# A nanobody against a DPANN dihydrofolate reductase, change by change

The nanobody covers a patch made of a helix, a short strand and the neighbouring loops on dihydrofolate reductase from the DPANN group of archaea. Hydrophobic side chains lie among glutamates and arginines here, and both the CDRs and the framework of the binder touch them.

Target sequence, possibly one domain of the protein: MELVLIAAVAENGAIGRDEIIPWRQTKKDRVKYKADMDRFVELTVPHPVIMGRKTYESIPEKYRPLPGRRNIVLTRDPNFFEEGITVVRSLEEALEIAQHTIPGGNIGFVIGGQEIYELAMPLADRIELTQIHREYEGNKFFPEIDDAWYLLRKERHQDLSFDTYARRGAT

Starting nanobody: QVQLVESGGGLVQAEGSLRLSCLVSGDVPRLLLMGWYRQAPGKQREFVARIFLSGSINYADSVRGRFTISKDNSKKTLYLQMGSLQPEDTAVYYCRLDDQGTYWGQGTQVTVSS

Folding the sequences together gives this model.
């Protein structure tokens, strides 16, 4: 299974503030960055998506669980349950479920938040990053993309770009 | 086409034991993630226990140490051994399978008298 980190990040690296996605709060910003949402759906359907509980709860209630994808939510709370999701306690359990998901288990997407990106970074094969061309105040950040990674592809748009990273010397 | 059928429920006195079974039928090559859930009258359905393909097991705090989940892959059967039963364990117990999709059984009634 190919493991992919997918995220939208501000110029300053922010991915969220107090469980809110800053560039989706106003109608103007949602229209401006609609291409990010469309790409997210296009890339992730029908593949399993792995996220922390806080990220899951940040999805507007009418859109969760994310349709057409196995939603795998990582939490240590043994009593957390929702009918439409798969709850796991570790990244290893999440990956086990994801790689056996049919259809789409040949690719797994990590969709956040910060702690889950950090856990998955050592195991990831690819990063699909939406670079927002604006700074936003935030207290959650995407992990540093160090020199083990290189920019494979960049698709430029007016207000954002889609940046694909691969590992240097990938096997 | 996948069906889950629970059995083994019934009436039991407090401190008693029951063993629930869930038979999976249909085209399911793996029992990827299976679990037991319960719903008491007037309450929402709640998690009881689950077992992963790896054999990793989770229990709800309210049943830890009293209930044991297990499975037999060759018989496509999930089990719940329930010990030290109390009146608050009275509920309809549901089997769940997570594989390509999510599948539920129709439930089996467990009633614990005081």
């Amino acid at each position: 299974m190919e493991l992919v980190l997918i995220a939208a990040v501000a110029e300053n690296g922010a991915i969220g503030r107090d469980e809110i996605i800053p560039w989706r709060q106003t109608k103007k910003d949602r229209v401006k960055y609609k291409a990010d949402m469309d790409r997210f759906v296009e890339l992730t359907v029908p593949h399993p998506v792995i996220m922390g509980r806080k990220t899951y709860e940040s999805i507007p209630e009418k859109y969760r669980p994310l349709p057409g994808r196995r939603n795998i939510v990582l939490t240590r709370d043994p009593n957390f349950f929702e009918e439409g999701i798969t709850v796991v306690r570790s990244l290893e359990e999440a990956l086990e479920i994801a790689q056996h998901t049919i259809p789409g288990g040949n690719i797994g997407f990590v969709i956040g938040g910060q702690e889950i990106y950090e856990l998955a970074m050592p195991l990831a094969d690819r990063i699909e990053l939406t670079q927002i061309h604006r700074e936003y105040e935030g207290n959650k950040f995407f992990p540093e993309i160090d020199d083990a990674w290189y920019l494979l592809r960049k698709e430029r748009h007016q207000d954002l770009s889609f940046d694909t990273y691969a590992r240097r010397g990938a096997t | 086409q996948v069906q889950l059928v629970e059995s083994g429920g019934g009436l039991v006195q407090a401190e008693g034991s029951l063993r629930l079974s869930c038979l999976v039928s249909g085209d399911v090559p793996r029992l990827l993630l299976m679990g037991w859930y319960r719903q008491a009258p007037g309450k929402q359905r709640e998690f009881v226990a689950r077992i992963f393909l790896s054999g990793s097991i989770n229990y709800a705090d309210s049943v830890r140490g009293r209930f044991t989940i297990s499975k037999d892959n060759s018989k496509k059967t999930l089990y719940l051994q329930m010990g030290s039963l109390q009146p608050e364990d009275t509920a309809v117990y549901y089997c769940r399978l997570d594989d390509q999709g999510t599948y539920w059984g129709q439930g089996t009634q467990v009633t614990v008298s005081s």

All structures and all effects on binding are computed, not measured. Residues are numbered sequentially along each chain, not by an antibody scheme.

## D98→H

In CDR3 of the starting nanobody, D98 only grazes the target's R70 and T86. With histidine there, predicted binding is greatly reduced, and the change is dropped. The binder no longer has a reliable placement, perhaps because it needs a negative charge near that arginine.

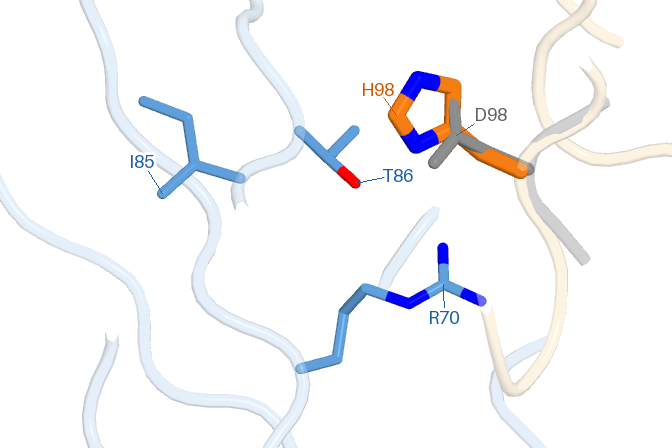
D98→H overlaid on the earlier pose, with the old side chain gray, the new one orange, and target R70, I85 and T86 blue. The close-ups each come from a single predicted structure, whose polar contacts are dashed; the discussion ignores those that don't recur across predictions.

## D99→Y

Next along the loop, D99 hydrogen-bonds through its backbone to target R70. The tyrosine version is predicted to bind more tightly and becomes the working design.

Y99 keeps the backbone bond and adds packing against target H100. Binder R30 gives up its packing on that histidine and gains a salt bridge to target E96, while CDR2 contacts also rearrange. The ring probably helps by covering the end of the helix.

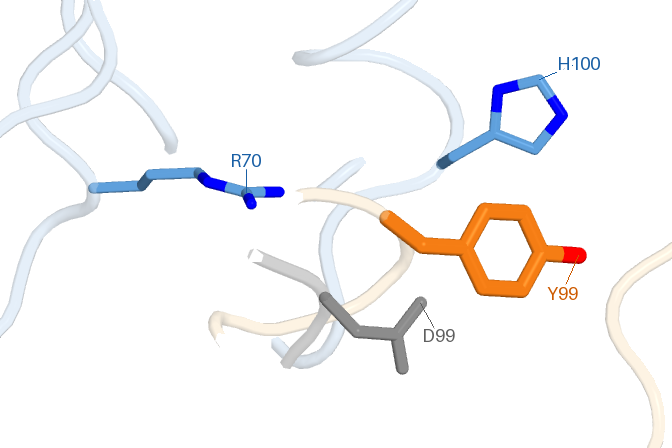
D99→Y with target R70 and H100.

## R96→Y

The binder's R96, in CDR3, hydrogen-bonds to the backbone of target E83 and I85. Tyrosine has a negative predicted effect, so arginine stays.

Y96 finds no lasting partner and the binder shifts, gaining contacts through F47 and R50 but losing salt bridges to target E83 and E96. Arginine's reach to the backbone carbonyls likely helps set the pose.

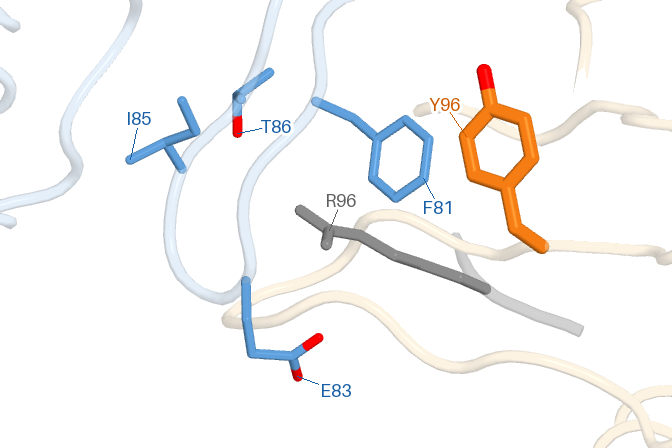
R96→Y with target F81, E83, I85 and T86.

## L53→M

L53 in CDR2 rests against the target's E93 and E96. Predicted binding is essentially unchanged with methionine, and the working design keeps leucine. M53 touches only E96, suggesting that hydrophobic contact with E93 is worth little at this position.

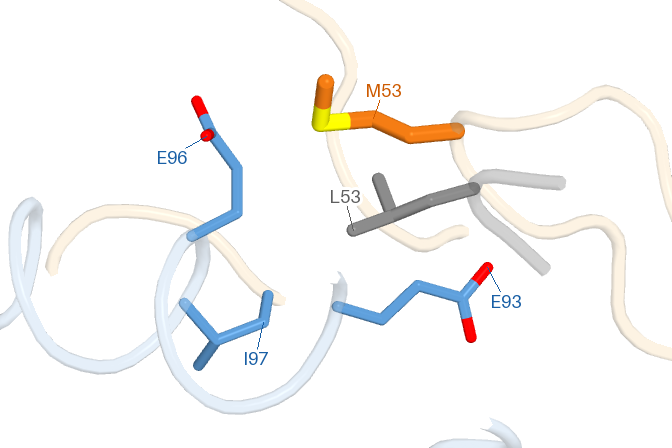
L53→M with target E93, E96 and I97.

## S54→R

In the working design, S54 of CDR2 hydrogen-bonds to target E93 through both backbone and side chain. The arginine design is predicted to bind more weakly and is set aside.

R54 merely brushes target E92, E93 and E96, forming no salt bridge despite its complementary charge. A short, well-placed hydroxyl seems to serve better than a long, mobile cation.

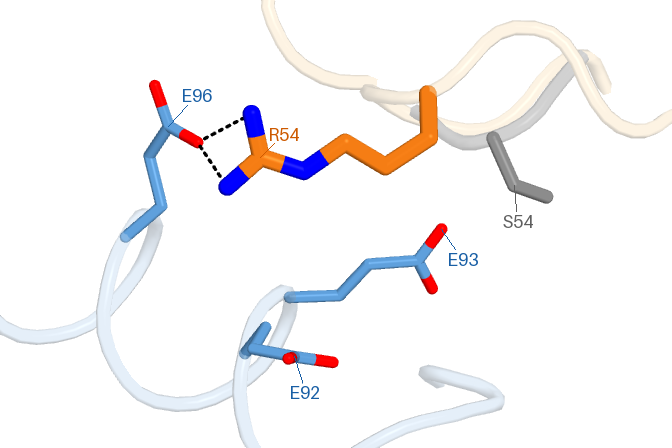
S54→R with target E92, E93 and E96.

## L53→N

Binder L53, lying against target E93 and E96, now becomes a polar residue of similar size. Predicted binding is improved, and N53 is carried forward.

The asparagine itself hardly reaches E96. Elsewhere, binder L33, F47 and F52 gain packing on target I97, P78 and E96 respectively, though F52 leaves target V88 and R89. Since methionine makes no difference, the benefit may come from removing a greasy group beside the glutamates and letting its neighbours resettle.

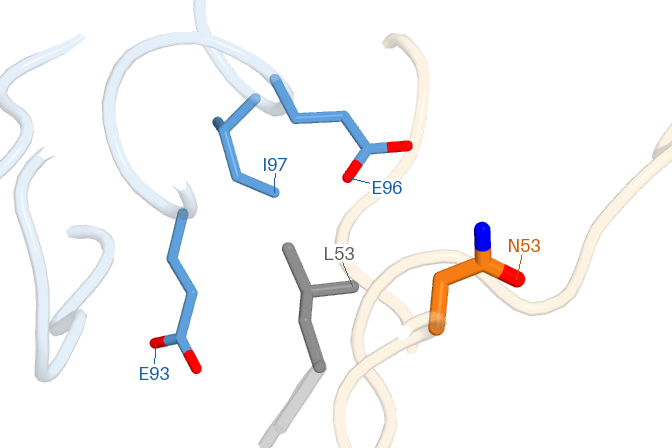
L53→N with target E93, E96 and I97.

## D98→M

By now the binder's D98 forms a salt bridge with target R70, and both hydrogen-bonds to and packs against target T86. Methionine makes the nanobody far less likely to bind, by the model, and is not kept. No dependable pose emerges. As with histidine, loss of the carboxylate is the likely cause.

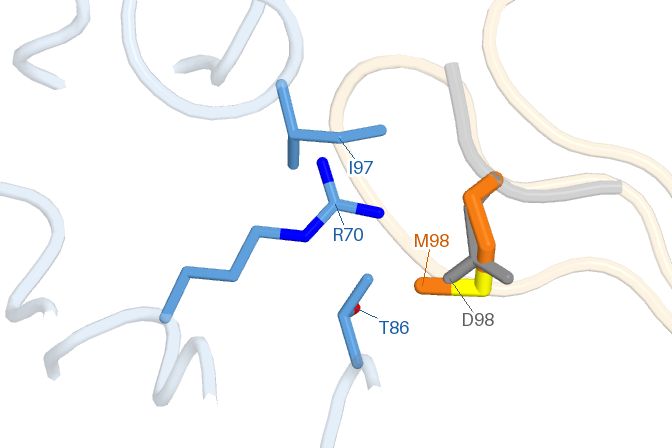
D98→M overlaid on the earlier pose, with target R70, T86 and I97.

## Y59→F

Y59 in CDR2 makes only glancing contact with target P78. Removing its hydroxyl leaves predicted binding about level, and tyrosine remains. F59 is just as peripheral, so the hydroxyl appears to add little to the interface.

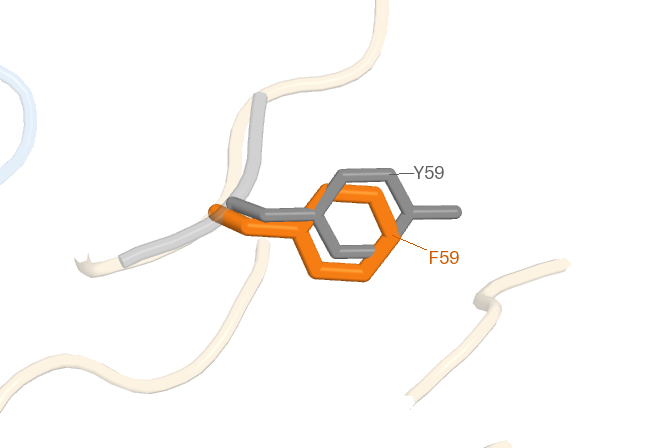
Y59→F, with no target residue near enough to draw.

## S56→G

The hydroxyl of S56, also in CDR2, hydrogen-bonds to target E93. The predicted effect of glycine is strongly negative, and serine is retained.

G56 has no stable contact, and over in CDR3 the backbone bond from Q100 to target I102 also goes. The missing hydroxyl and a more flexible loop may together loosen the fit.

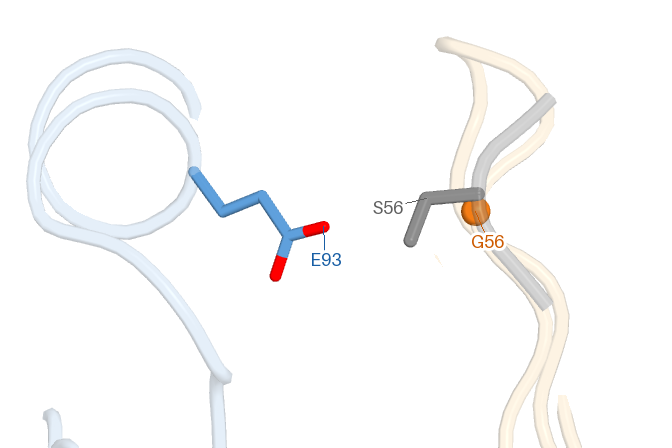
S56→G with target E93.

## L32→F

L32 in CDR1 nestles against E96, I97 and H100 on the target helix. With phenylalanine the nanobody is predicted to bind much more weakly, so leucine stays.

F32 still meets E96 and H100 but misses I97. Binder F52 also comes off I97, and binder S56 loses its bond to target E93. The ring is probably too bulky to let these loops seat on the helix.

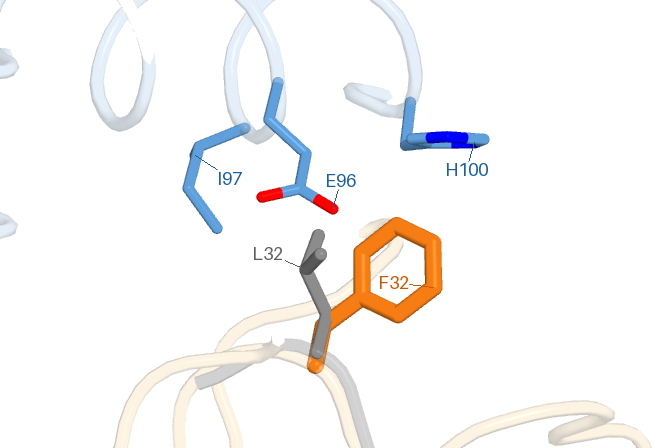
L32→F with target E96, I97 and H100.

## R30→I

R30 in CDR1 makes a salt bridge to target E96 and a hydrogen bond to target H100. Isoleucine has no appreciable predicted effect and is not adopted.

I30 only skims H100, while binder N53 picks up a hydrogen bond to E96. That may compensate, or the salt bridge may simply contribute little.

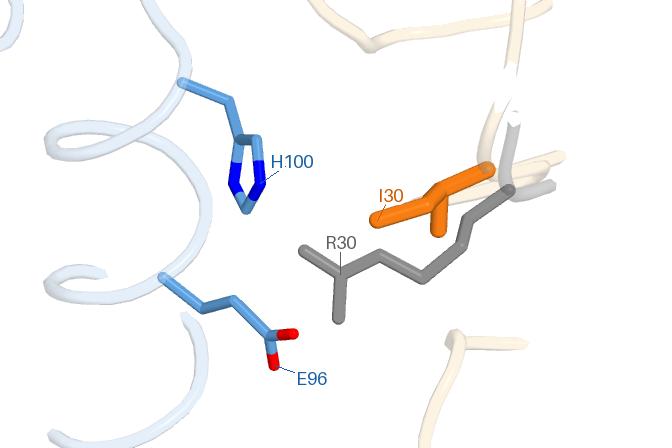
R30→I with target E96 and H100.

## P29→R

The adjacent CDR1 residue, P29, has no persistent contact with the target. Arginine makes binding more likely, by the model, and joins the working design.

R29 has no lasting partner either, so the contacts do not explain the gain. Altered loop flexibility or long-range attraction to the acidic helix are only possibilities.

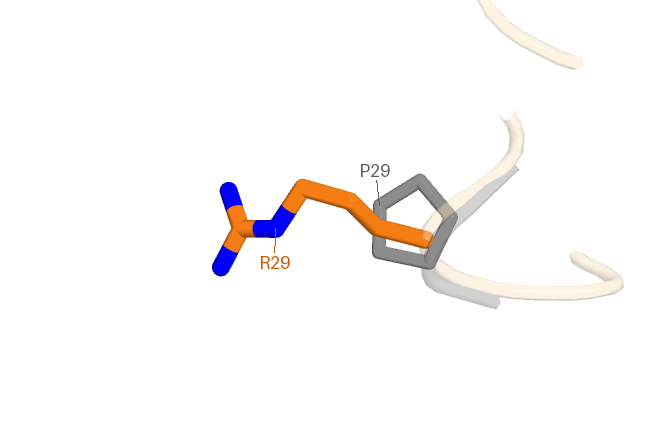
P29→R, with no target residue near enough to draw.

## R96→P

At this stage binder R96 hydrogen-bonds to the backbone of target I85. Predicted binding falls sharply with proline, and the change is discarded. The model cannot place this binder with confidence. Proline cannot donate that bond, and it may also distort the base of CDR3.

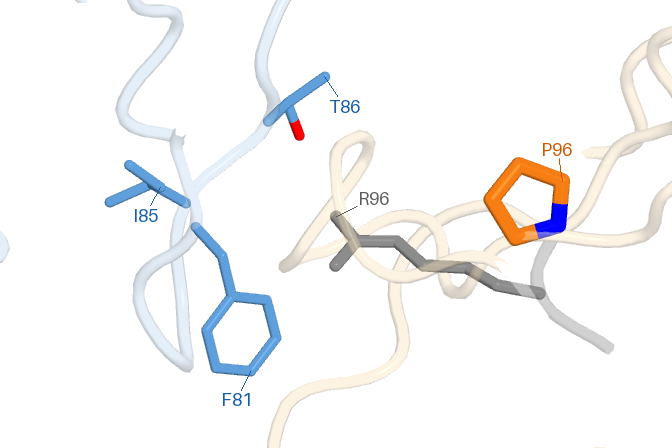
R96→P with target F81, I85 and T86.

## R96→Y alongside R29 and N53

Tyrosine replaces the same arginine, with its bond to target I85, in a binder that now carries R29 and N53. Predicted binding is greatly reduced, and R96 remains.

Y96 again holds on to nothing, and binder T102 loses its hydrogen bond to target R70. All the substitutions here point to the value of arginine's grip on the target backbone.

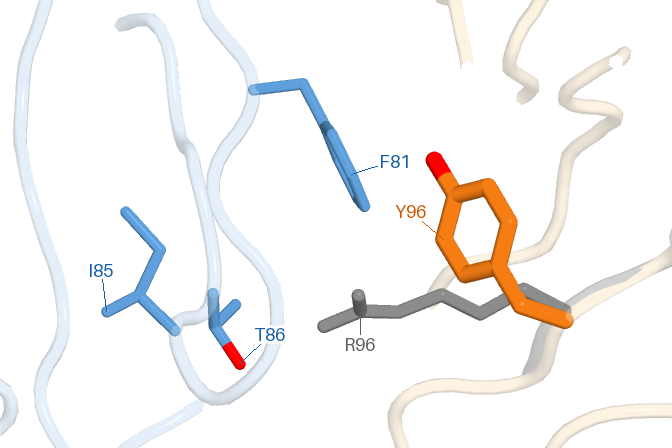
R96→Y with target F81, I85 and T86.

## L32→H

Binder L32 still sits against target E96, I97 and H100. The histidine design is far less likely to bind, by the model, and is not taken further. It has no trustworthy pose to inspect. Taken with phenylalanine, this suggests that the site suits a branched aliphatic side chain better than a flat ring, polar or not.

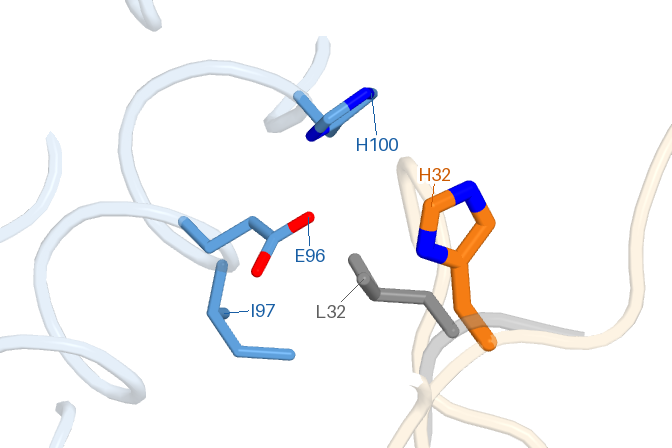
L32→H overlaid on the earlier pose, with target E96, I97 and H100.

## T102→I

T102 in CDR3 hydrogen-bonds to target R70. Isoleucine leaves predicted binding much the same, so threonine stays.

The new side chain leans on target I85, and binder W104 gains packing on target E83, while the bonds to R70 from binder positions 101 and 102 disappear. Added packing seems roughly to offset the lost polar contacts.

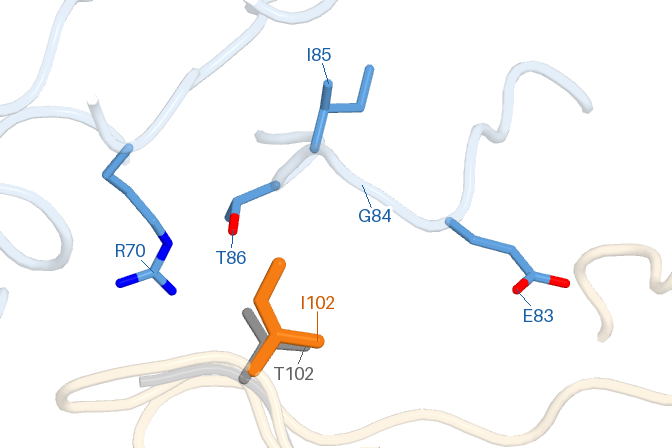
T102→I with target R70, E83, I85 and T86.

## P29→R, L53→N and D99→Y together

The best design carries these three changes and is predicted to bind much more tightly than the starting nanobody.

Final sequence: QVQLVESGGGLVQAEGSLRLSCLVSGDVRRLLLMGWYRQAPGKQREFVARIFNSGSINYADSVRGRFTISKDNSKKTLYLQMGSLQPEDTAVYYCRLDYQGTYWGQGTQVTVSS

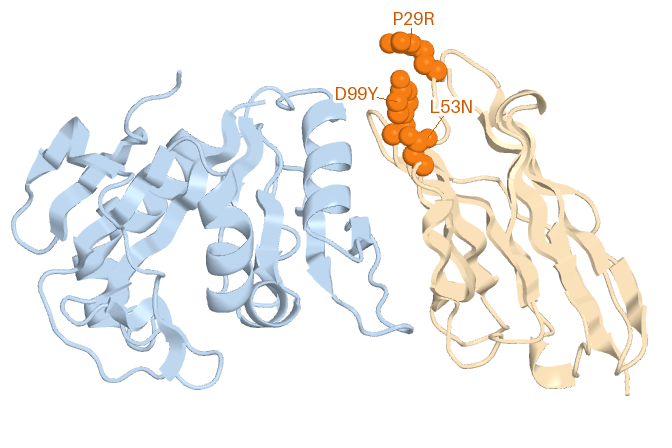
The final complex, with the target pale blue, the binder pale orange, and the changed side chains R29, N53 and Y99 as orange spheres.

## What this target wants from a binder

In CDR3, the predictions favor specific polar anchors: arginine at 96 for the backbone of target I85, and aspartate at 98 for target R70 and T86. Tyrosine at 99 adds cover over target H100, while the loop's backbone bonds to target R70 and I102.

Along the helix, they favor leucine at binder position 32, which joins L33 and F52 around target I97. Near the helix's glutamates, small polar residues do best: asparagine at 53 and serines at 54 and 56, although none is a steady contact in the final complex. Arginine at 29 is favored for reasons that remain unclear.

The framework completes the modelled interface, with binder Y37, F47 and W104 on target F81, binder R45 paired with target E83, and binder D61 bonded to target N79. These positions are untested.

Binder positions 30, 59 and 102 tolerate the substitutions tried. The predictions argue against rings at 32, arginine at 54, glycine at 56, and giving up the charged side chains at 96 and 98.